A minibinder against ATP synthase subunit F

The starting design is a 75-residue minibinder of four helices, modelled against ATP synthase subunit F from Bacillota. Its third helix lies along the target's hydrophobic strands, its N-terminal end reaches a patch of loops, and all four helices help to cradle a helix near the target's C terminus.

Target sequence: MRMFAVADEPDVLTGLRLSGIEGKLAADRKEAEVCVNEVEQNPQIAVLLITENCAAMIPETVKRLRLSSLNPLLVVIPGIAGSSRAKDSITGLIREAIGIKI

Starting binder sequence: SGRRRTEEDLEAIIRDMLRAFRRFERGEISEAQLEQRLIETVRRYFGAGLPDWVAERMIEAFVQQHPGVFRELAN

Folding the sequences together gives this model.
Amino acid sequence: MRMFAVADEPDVLTGLRLSGIEGKLAADRKEAEVCVNEVEQNPQIAVLLITENCAAMIPETVKRLRLSSLNPLLVVIPGIAGSSRAKDSITGLIREAIGIKI
Amino acid sequence: SGRRRTEEDLEAIIRDMLRAFRRFERGEISEAQLEQRLIETVRRYFGAGLPDWVAERMIEAFVQQHPGVFRELAN
Repeated sequence: MRMFAVADEPDVLTGLRLSGIEGKLAADRKEAEVCVNEVEQNPQIAVLLITENCAAMIPETVKRLRLSSLNPLLVVIPGIAGSSRAKDSITGLIREAIGIKI
Repeated sequence: SGRRRTEEDLEAIIRDMLRAFRRFERGEISEAQLEQRLIETVRRYFGAGLPDWVAERMIEAFVQQHPGVFRELAN
């Protein structure tokens, strides 16, 4: 399955490209909306990676994508200066989702 | 919207994640081993070169955006 990145910083895209992830630069709200719309229209793209700054430009679109049961999965990523540390226990997240606590 | 149906791909990924989670719950693997198996699962579907931090963000997004699918497949 394919992924596509939308980022506001070229260095983020360079790093992702080294890992085989294609992407596009978006400098403002209009460019971010166009990029995300193009991703949505491409049925081969299952995951959209978006920098925090780009996501903040298009909050209505981000909300819609997060609530959708369709592709793409929306993954918010940090910019160059951001932290890479995962915040939550993945086991706790899965337990909460499936509700098997006895 | 032109979005493709994803229920089969989504279910396959989540089913594989739950398979690893059940092994962890049964005590067959550690939490660290579970996390590695989840990263490997994401890499199997999206690419072997996927960085750990990307895979970790994707795992979180899967659980947070599709909790109903996790619940359905767990039952």

All structures and outcomes here are computed predictions, and none has been confirmed by experiment. Each step makes one or two replacements in the running best, which at first is the starting design.

Step 1 is R3H, at the start of helix 1. Following this replacement, predicted binding is essentially unaltered. The arginine forms a salt bridge with target E40, touches L70 and hydrogen bonds to the backbone of N71, while histidine makes no lasting contact. The arginine also sits near the target's positive R64, so relief of that repulsion may offset the losses. The replacement is not kept.

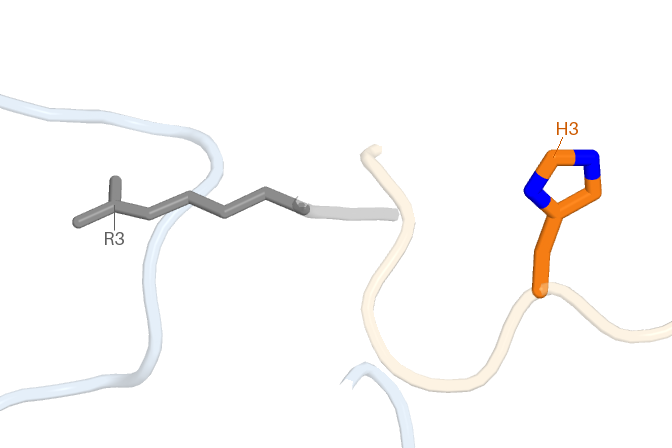
R3H with the old binder laid onto the new pose, the old side chain gray and the new one orange; target residues, blue in close-ups, are too distant to be drawn. The close-ups each come from a single predicted structure, whose polar contacts are dashed; the text goes by what most predictions agree on, which may be fewer bonds.

In step 2, L34R in helix 2 leaves the binder's predicted hold looser. Leucine only grazes target T91, whereas arginine hydrogen bonds to it. However, binder F24 loses its packing against T91, binder E31 loses its hydrogen bond there, and binder R3 leaves target L70. The long, charged side chain seems to displace more useful contacts than it supplies, and L34 stays.

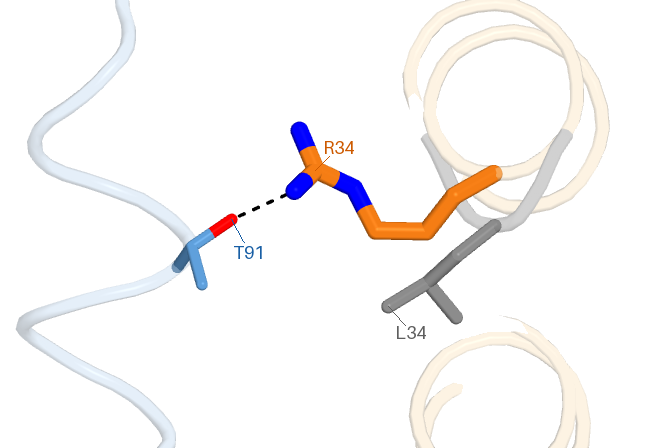
L34R beside target T91.

Step 3 pairs P51E, in the loop before helix 3, with V63M in that helix. The pair is predicted to be unfavorable for binding. Proline rests against target S19, which glutamate hardly reaches, and methionine meets the same target L93 and I94 as valine. Other contacts shift, with binder L50 gaining target I21 and binder V54 losing target L49. Losing the rigid proline may unsettle the loop, but either replacement could be responsible. Both are dropped.

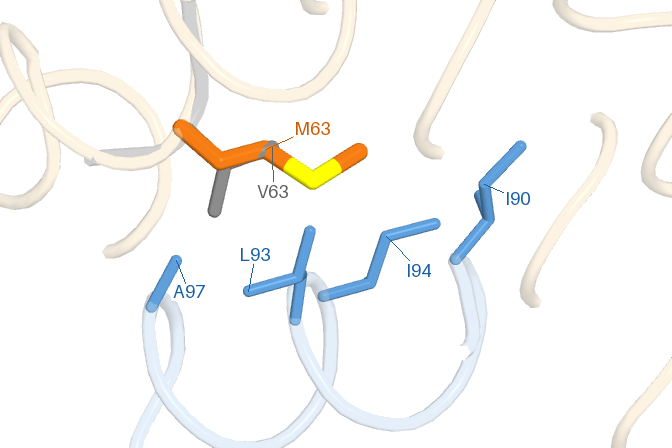
V63M among target I90, L93, I94 and A97.

Following R4H in helix 1, step 4 shows about the same computed binding. Arginine donates a hydrogen bond to the backbone of target P43, and histidine finds no regular partner. That bond appears dispensable, and the starting design remains the running best.

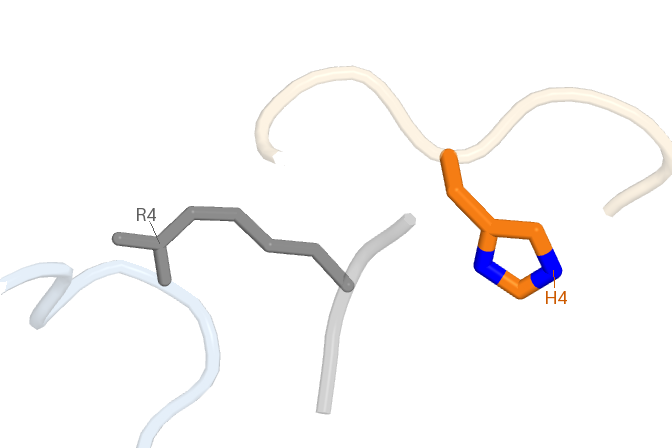
R4H with the old binder laid onto the new pose and no target residue near enough to draw.

In step 5, L38F in helix 2 and L50F in the following loop leave the modelled hold much as it was. F38 keeps the leucine's contact with target I90 and adds I94, while F50 stays on target M3. Some packing is gained elsewhere, but target M1 loses its contacts with binder I13 and Y45, including a backbone hydrogen bond. The larger rings may simply trade one set of contacts for another. Neither is kept.

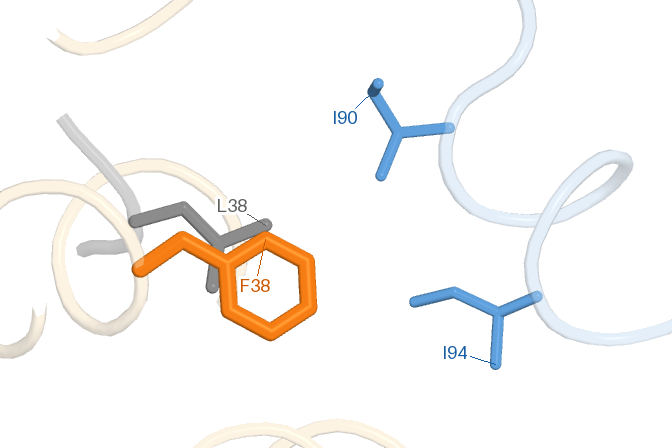
L38F beside target I90 and I94.

Step 6, R4Q, is predicted to be favorable for binding. Glutamine gives up the arginine's bond to target P43 and has no stable contact of its own. Its neighbors rearrange: binder R3 bonds to the backbone of target E40, and binder T6 bonds to the backbone of target P43 and packs against A46, although some packing on target L70 and L73 is lost. Since histidine here changed little, removing arginine is not a sufficient explanation, and glutamine may help the start of the helix settle against the target. R4Q enters the running best.

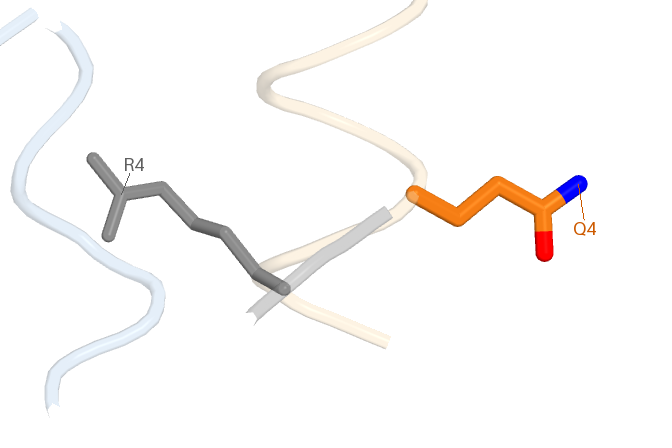
R4Q with the old binder laid onto the new pose and no target residue within drawing range.

Step 7 makes I59W and F62D in helix 3, after which predicted binding is greatly reduced. Beforehand, I59 lies against target I90 and F62 against target L73. The variant cannot be placed reliably, so its contacts are unknown. Tryptophan could crowd the interface, and aspartate would be costly to bury against a hydrophobic strand, but their effects cannot be separated. Both are discarded.

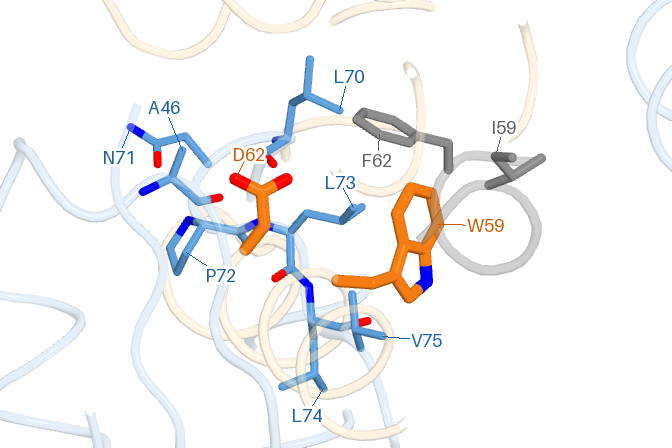
I59W and F62D laid onto the earlier design's pose, with target A46 and L70 through V75.

In step 8, Q64R in helix 3 leaves the expected hold about as it was. Both side chains touch target L93, and arginine adds a salt bridge with target D88. Salt bridges open to water often bring little net gain, which may be the case here. Q64 stays.

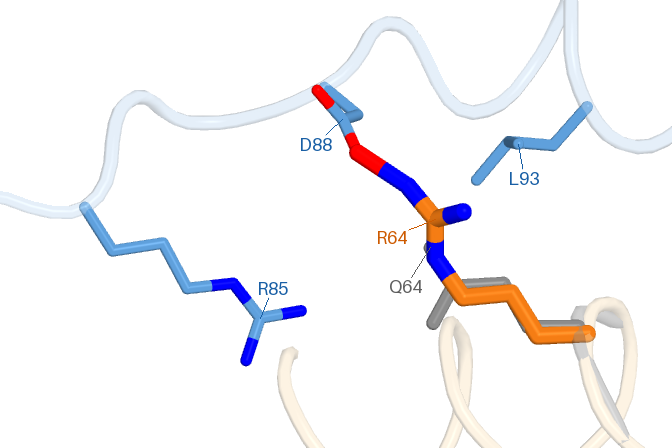
Q64R with target R85, D88 and L93.

Step 9 combines L50W in the loop with E60W in helix 3, and is unfavorable for modelled binding. W50 keeps target M3 and adds I21. W60 reaches target A86, S89 and L93, but gives up the glutamate's salt bridge with target R85 and its contact with K87. The contacts that binder R3 and T6 gained in step 6 also vanish. An acid plausibly suits this basic stretch better than a large ring does, though neither tryptophan is tested alone. The pair is not kept.

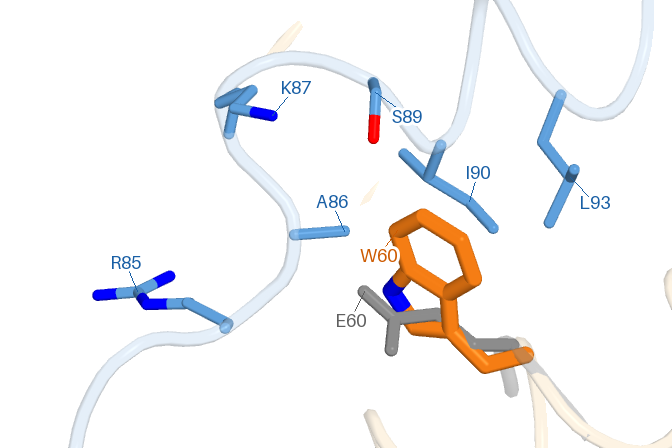
E60W with target R85, A86, K87, S89, I90 and L93.

Following L10F in helix 1 and R57M in helix 3, predicted binding in step 10 is enhanced. F10 retains the leucine's contacts with target M1, L70 and N71 and extends to A46 and L73. R57 hydrogen bonds to the backbone of target V76 but lies close to the positive R85 and K87; methionine loses that bond and packs against target I77 and P78. Fuller packing, less repulsion or both could account for the gain. Both replacements join R4Q in the running best.

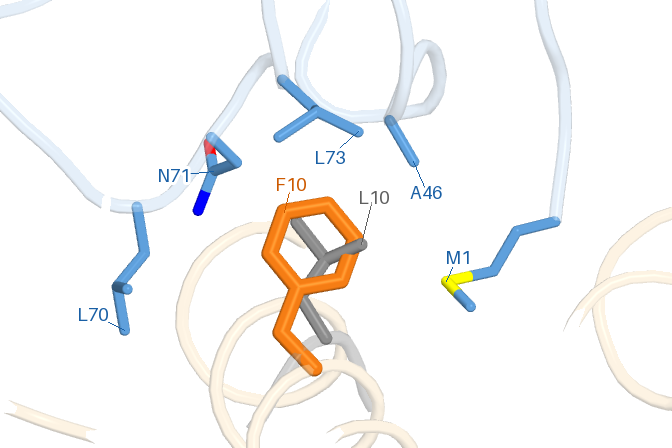
L10F among target M1, A46, L70, N71 and L73.

In step 11, F46Y in helix 2 and Q65W in helix 3 leave the computed hold far looser. Tyrosine keeps target M1 and V47 but exchanges M3 for A46. Tryptophan loses the glutamine's packing and backbone hydrogen bond at target L74, instead bonding to the backbone of target R66 and touching L70. A hydroxyl in a hydrophobic site and a lost bond to the strand are both plausible costs. Neither replacement goes forward.

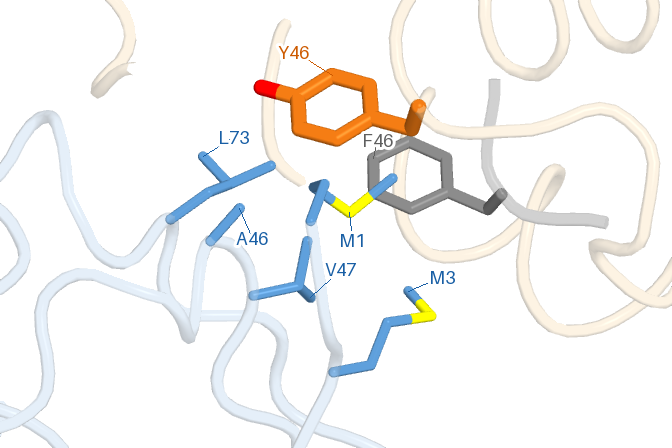
F46Y among target M1, M3, A46, V47 and L73.

Step 12, R3Y in helix 1 with E56W in helix 3, is predicted to be unfavorable. Tyrosine preserves the arginine's contacts with target E40 and P43, but packs against N71 where there was a hydrogen bond. W56 reaches target I90, whereas glutamate had no consistent partner. Binder H66 also loses its bond to the backbone of target L70. These modest shifts do not clearly explain the decline, and the pair is dropped.

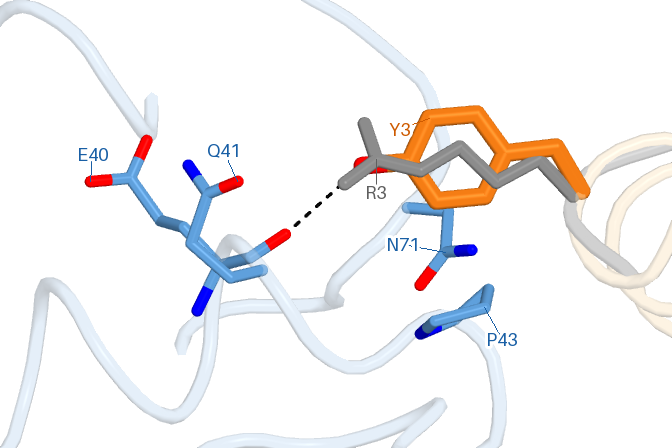
R3Y with target E40, Q41, P43 and N71.

After M57Y and Q65E, both in helix 3, predicted binding in step 13 is about unaltered. Tyrosine keeps the methionine's contacts with target I77 and P78 and adds R85 and K87. E65 forms a salt bridge with target R66 but lacks the glutamine's bond to the L74 backbone, and binder E56 pairs with target K87. Gains and losses may cancel. The running best is unchanged.

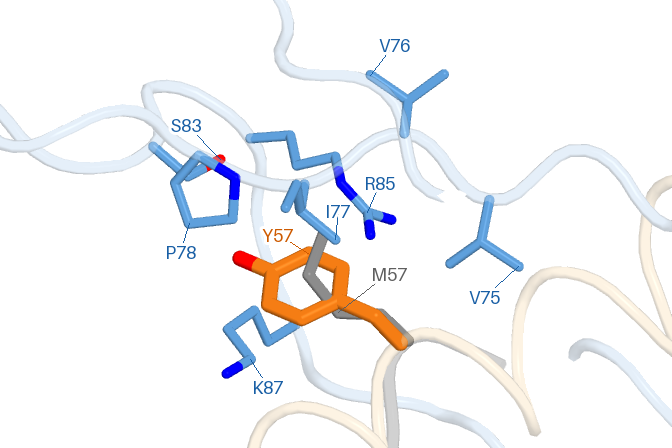
M57Y with target V75 through P78, S83, R85 and K87.

In step 14, F10L in helix 1 and P51S in the loop leave the predicted hold much looser. Returning to leucine gives up target A46 and L73. S51 hydrogen bonds through its backbone to target S19, where proline had packed, and nearby binder W53 loses target L16. The result fits a useful ring at position 10 and a useful proline at 51, without showing which matters more. F10 and P51 stay.

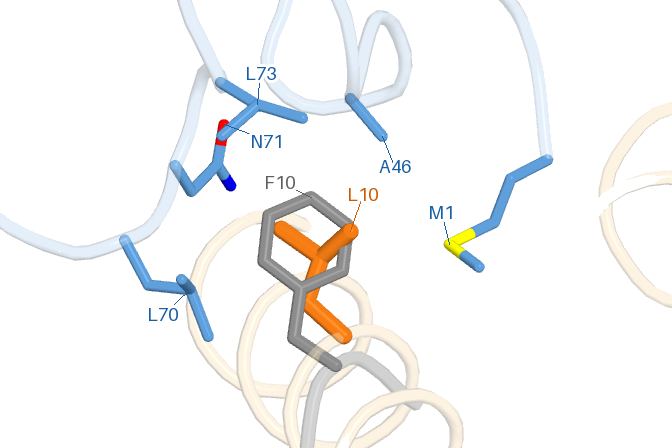
F10L among target M1, A46, L70, N71 and L73.

Step 15 combines M57Y with H66R, just past helix 3, and is favorable for predicted binding. Here tyrosine touches only target P78, where methionine also met I77. Binder H66 packs against target L70 and bonds to its backbone, whereas the arginine bonds to the backbone of target S68. Binder R3 and E7 gain bonds to the backbone of target N71, and binder Q65 regains target L73, while binder F10 leaves target L70. The neutral result of step 13 hints that H66R contributes, but Q65E could have masked a benefit of tyrosine there. Both replacements enter the running best.

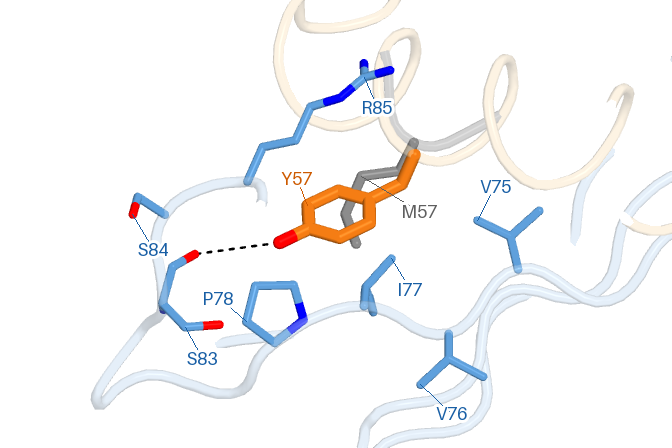
M57Y with target V75 through P78 and S83 through R85.

Following V54T in helix 3, modelled binding in step 16 is about the same. Threonine is close to valine in shape and rests against the same target L49, apparently with neither benefit nor penalty from its hydroxyl. V54 stays.

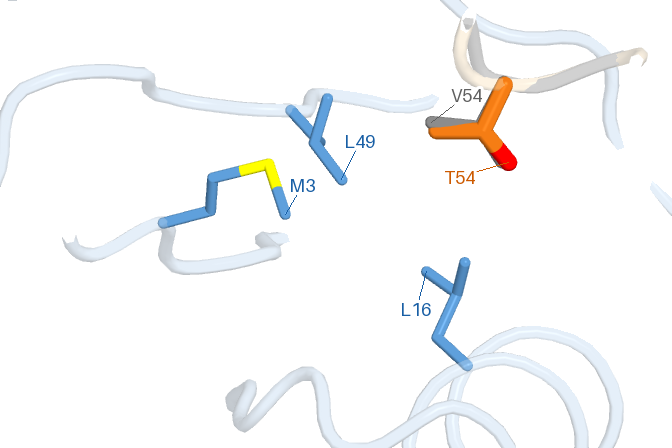
V54T with target M3, L16 and L49.

The best design overall comes from step 15. It carries R4Q, L10F, R57Y and H66R relative to the start, is predicted to bind far better, and has a confidently modelled interface.

Final binder sequence: SGRQRTEEDFEAIIRDMLRAFRRFERGEISEAQLEQRLIETVRRYFGAGLPDWVAEYMIEAFVQQRPGVFRELAN

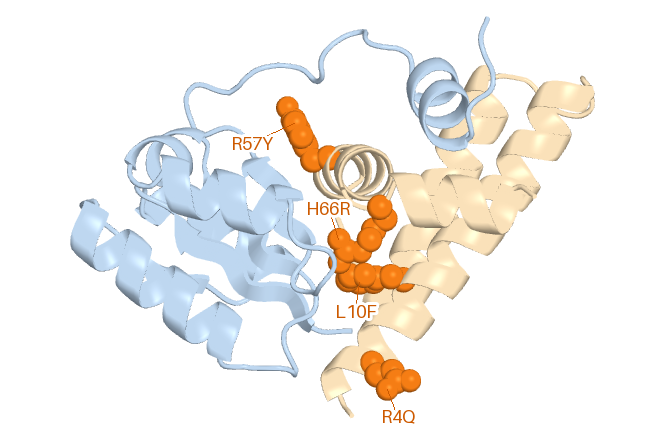
The final complex, with the target pale blue, the binder pale orange and the side chains that differ from the start as orange spheres.

The predictions favor a binder that covers two hydrophobic surfaces. Binder F10, F46, M58, A61 and F62 cover the target's N terminus and strands at M1, M3, V47, L73 and V75, with binder W53 and V54 extending that patch. Binder F21, L38, I59, V63 and F70 enclose the target helix running from I90 to I98. Many of these positions are never varied, so their importance is inferred from the structure. Among those that are, the better designs have phenylalanine at 10, proline at 51 and an uncharged methionine or tyrosine at 57, beside target P78 and near the basic R85 and K87.

Around this core, the predictions favor polar side chains: glutamine at binder position 4, glutamate at 60 facing target R85, glutamine at 65 bonding to the backbone of target L74, and arginine at 66 bonding to that of target S68. They argue against arginine at binder position 34 and, most strongly, against combining extra bulk with new polar groups in or beside the core, as in I59W with F62D or F46Y with Q65W. Because many replacements come in pairs, most of these preferences remain tentative for single residues. An added salt bridge or a larger ring does not in itself improve predicted binding, so each new contact is best weighed against those it displaces.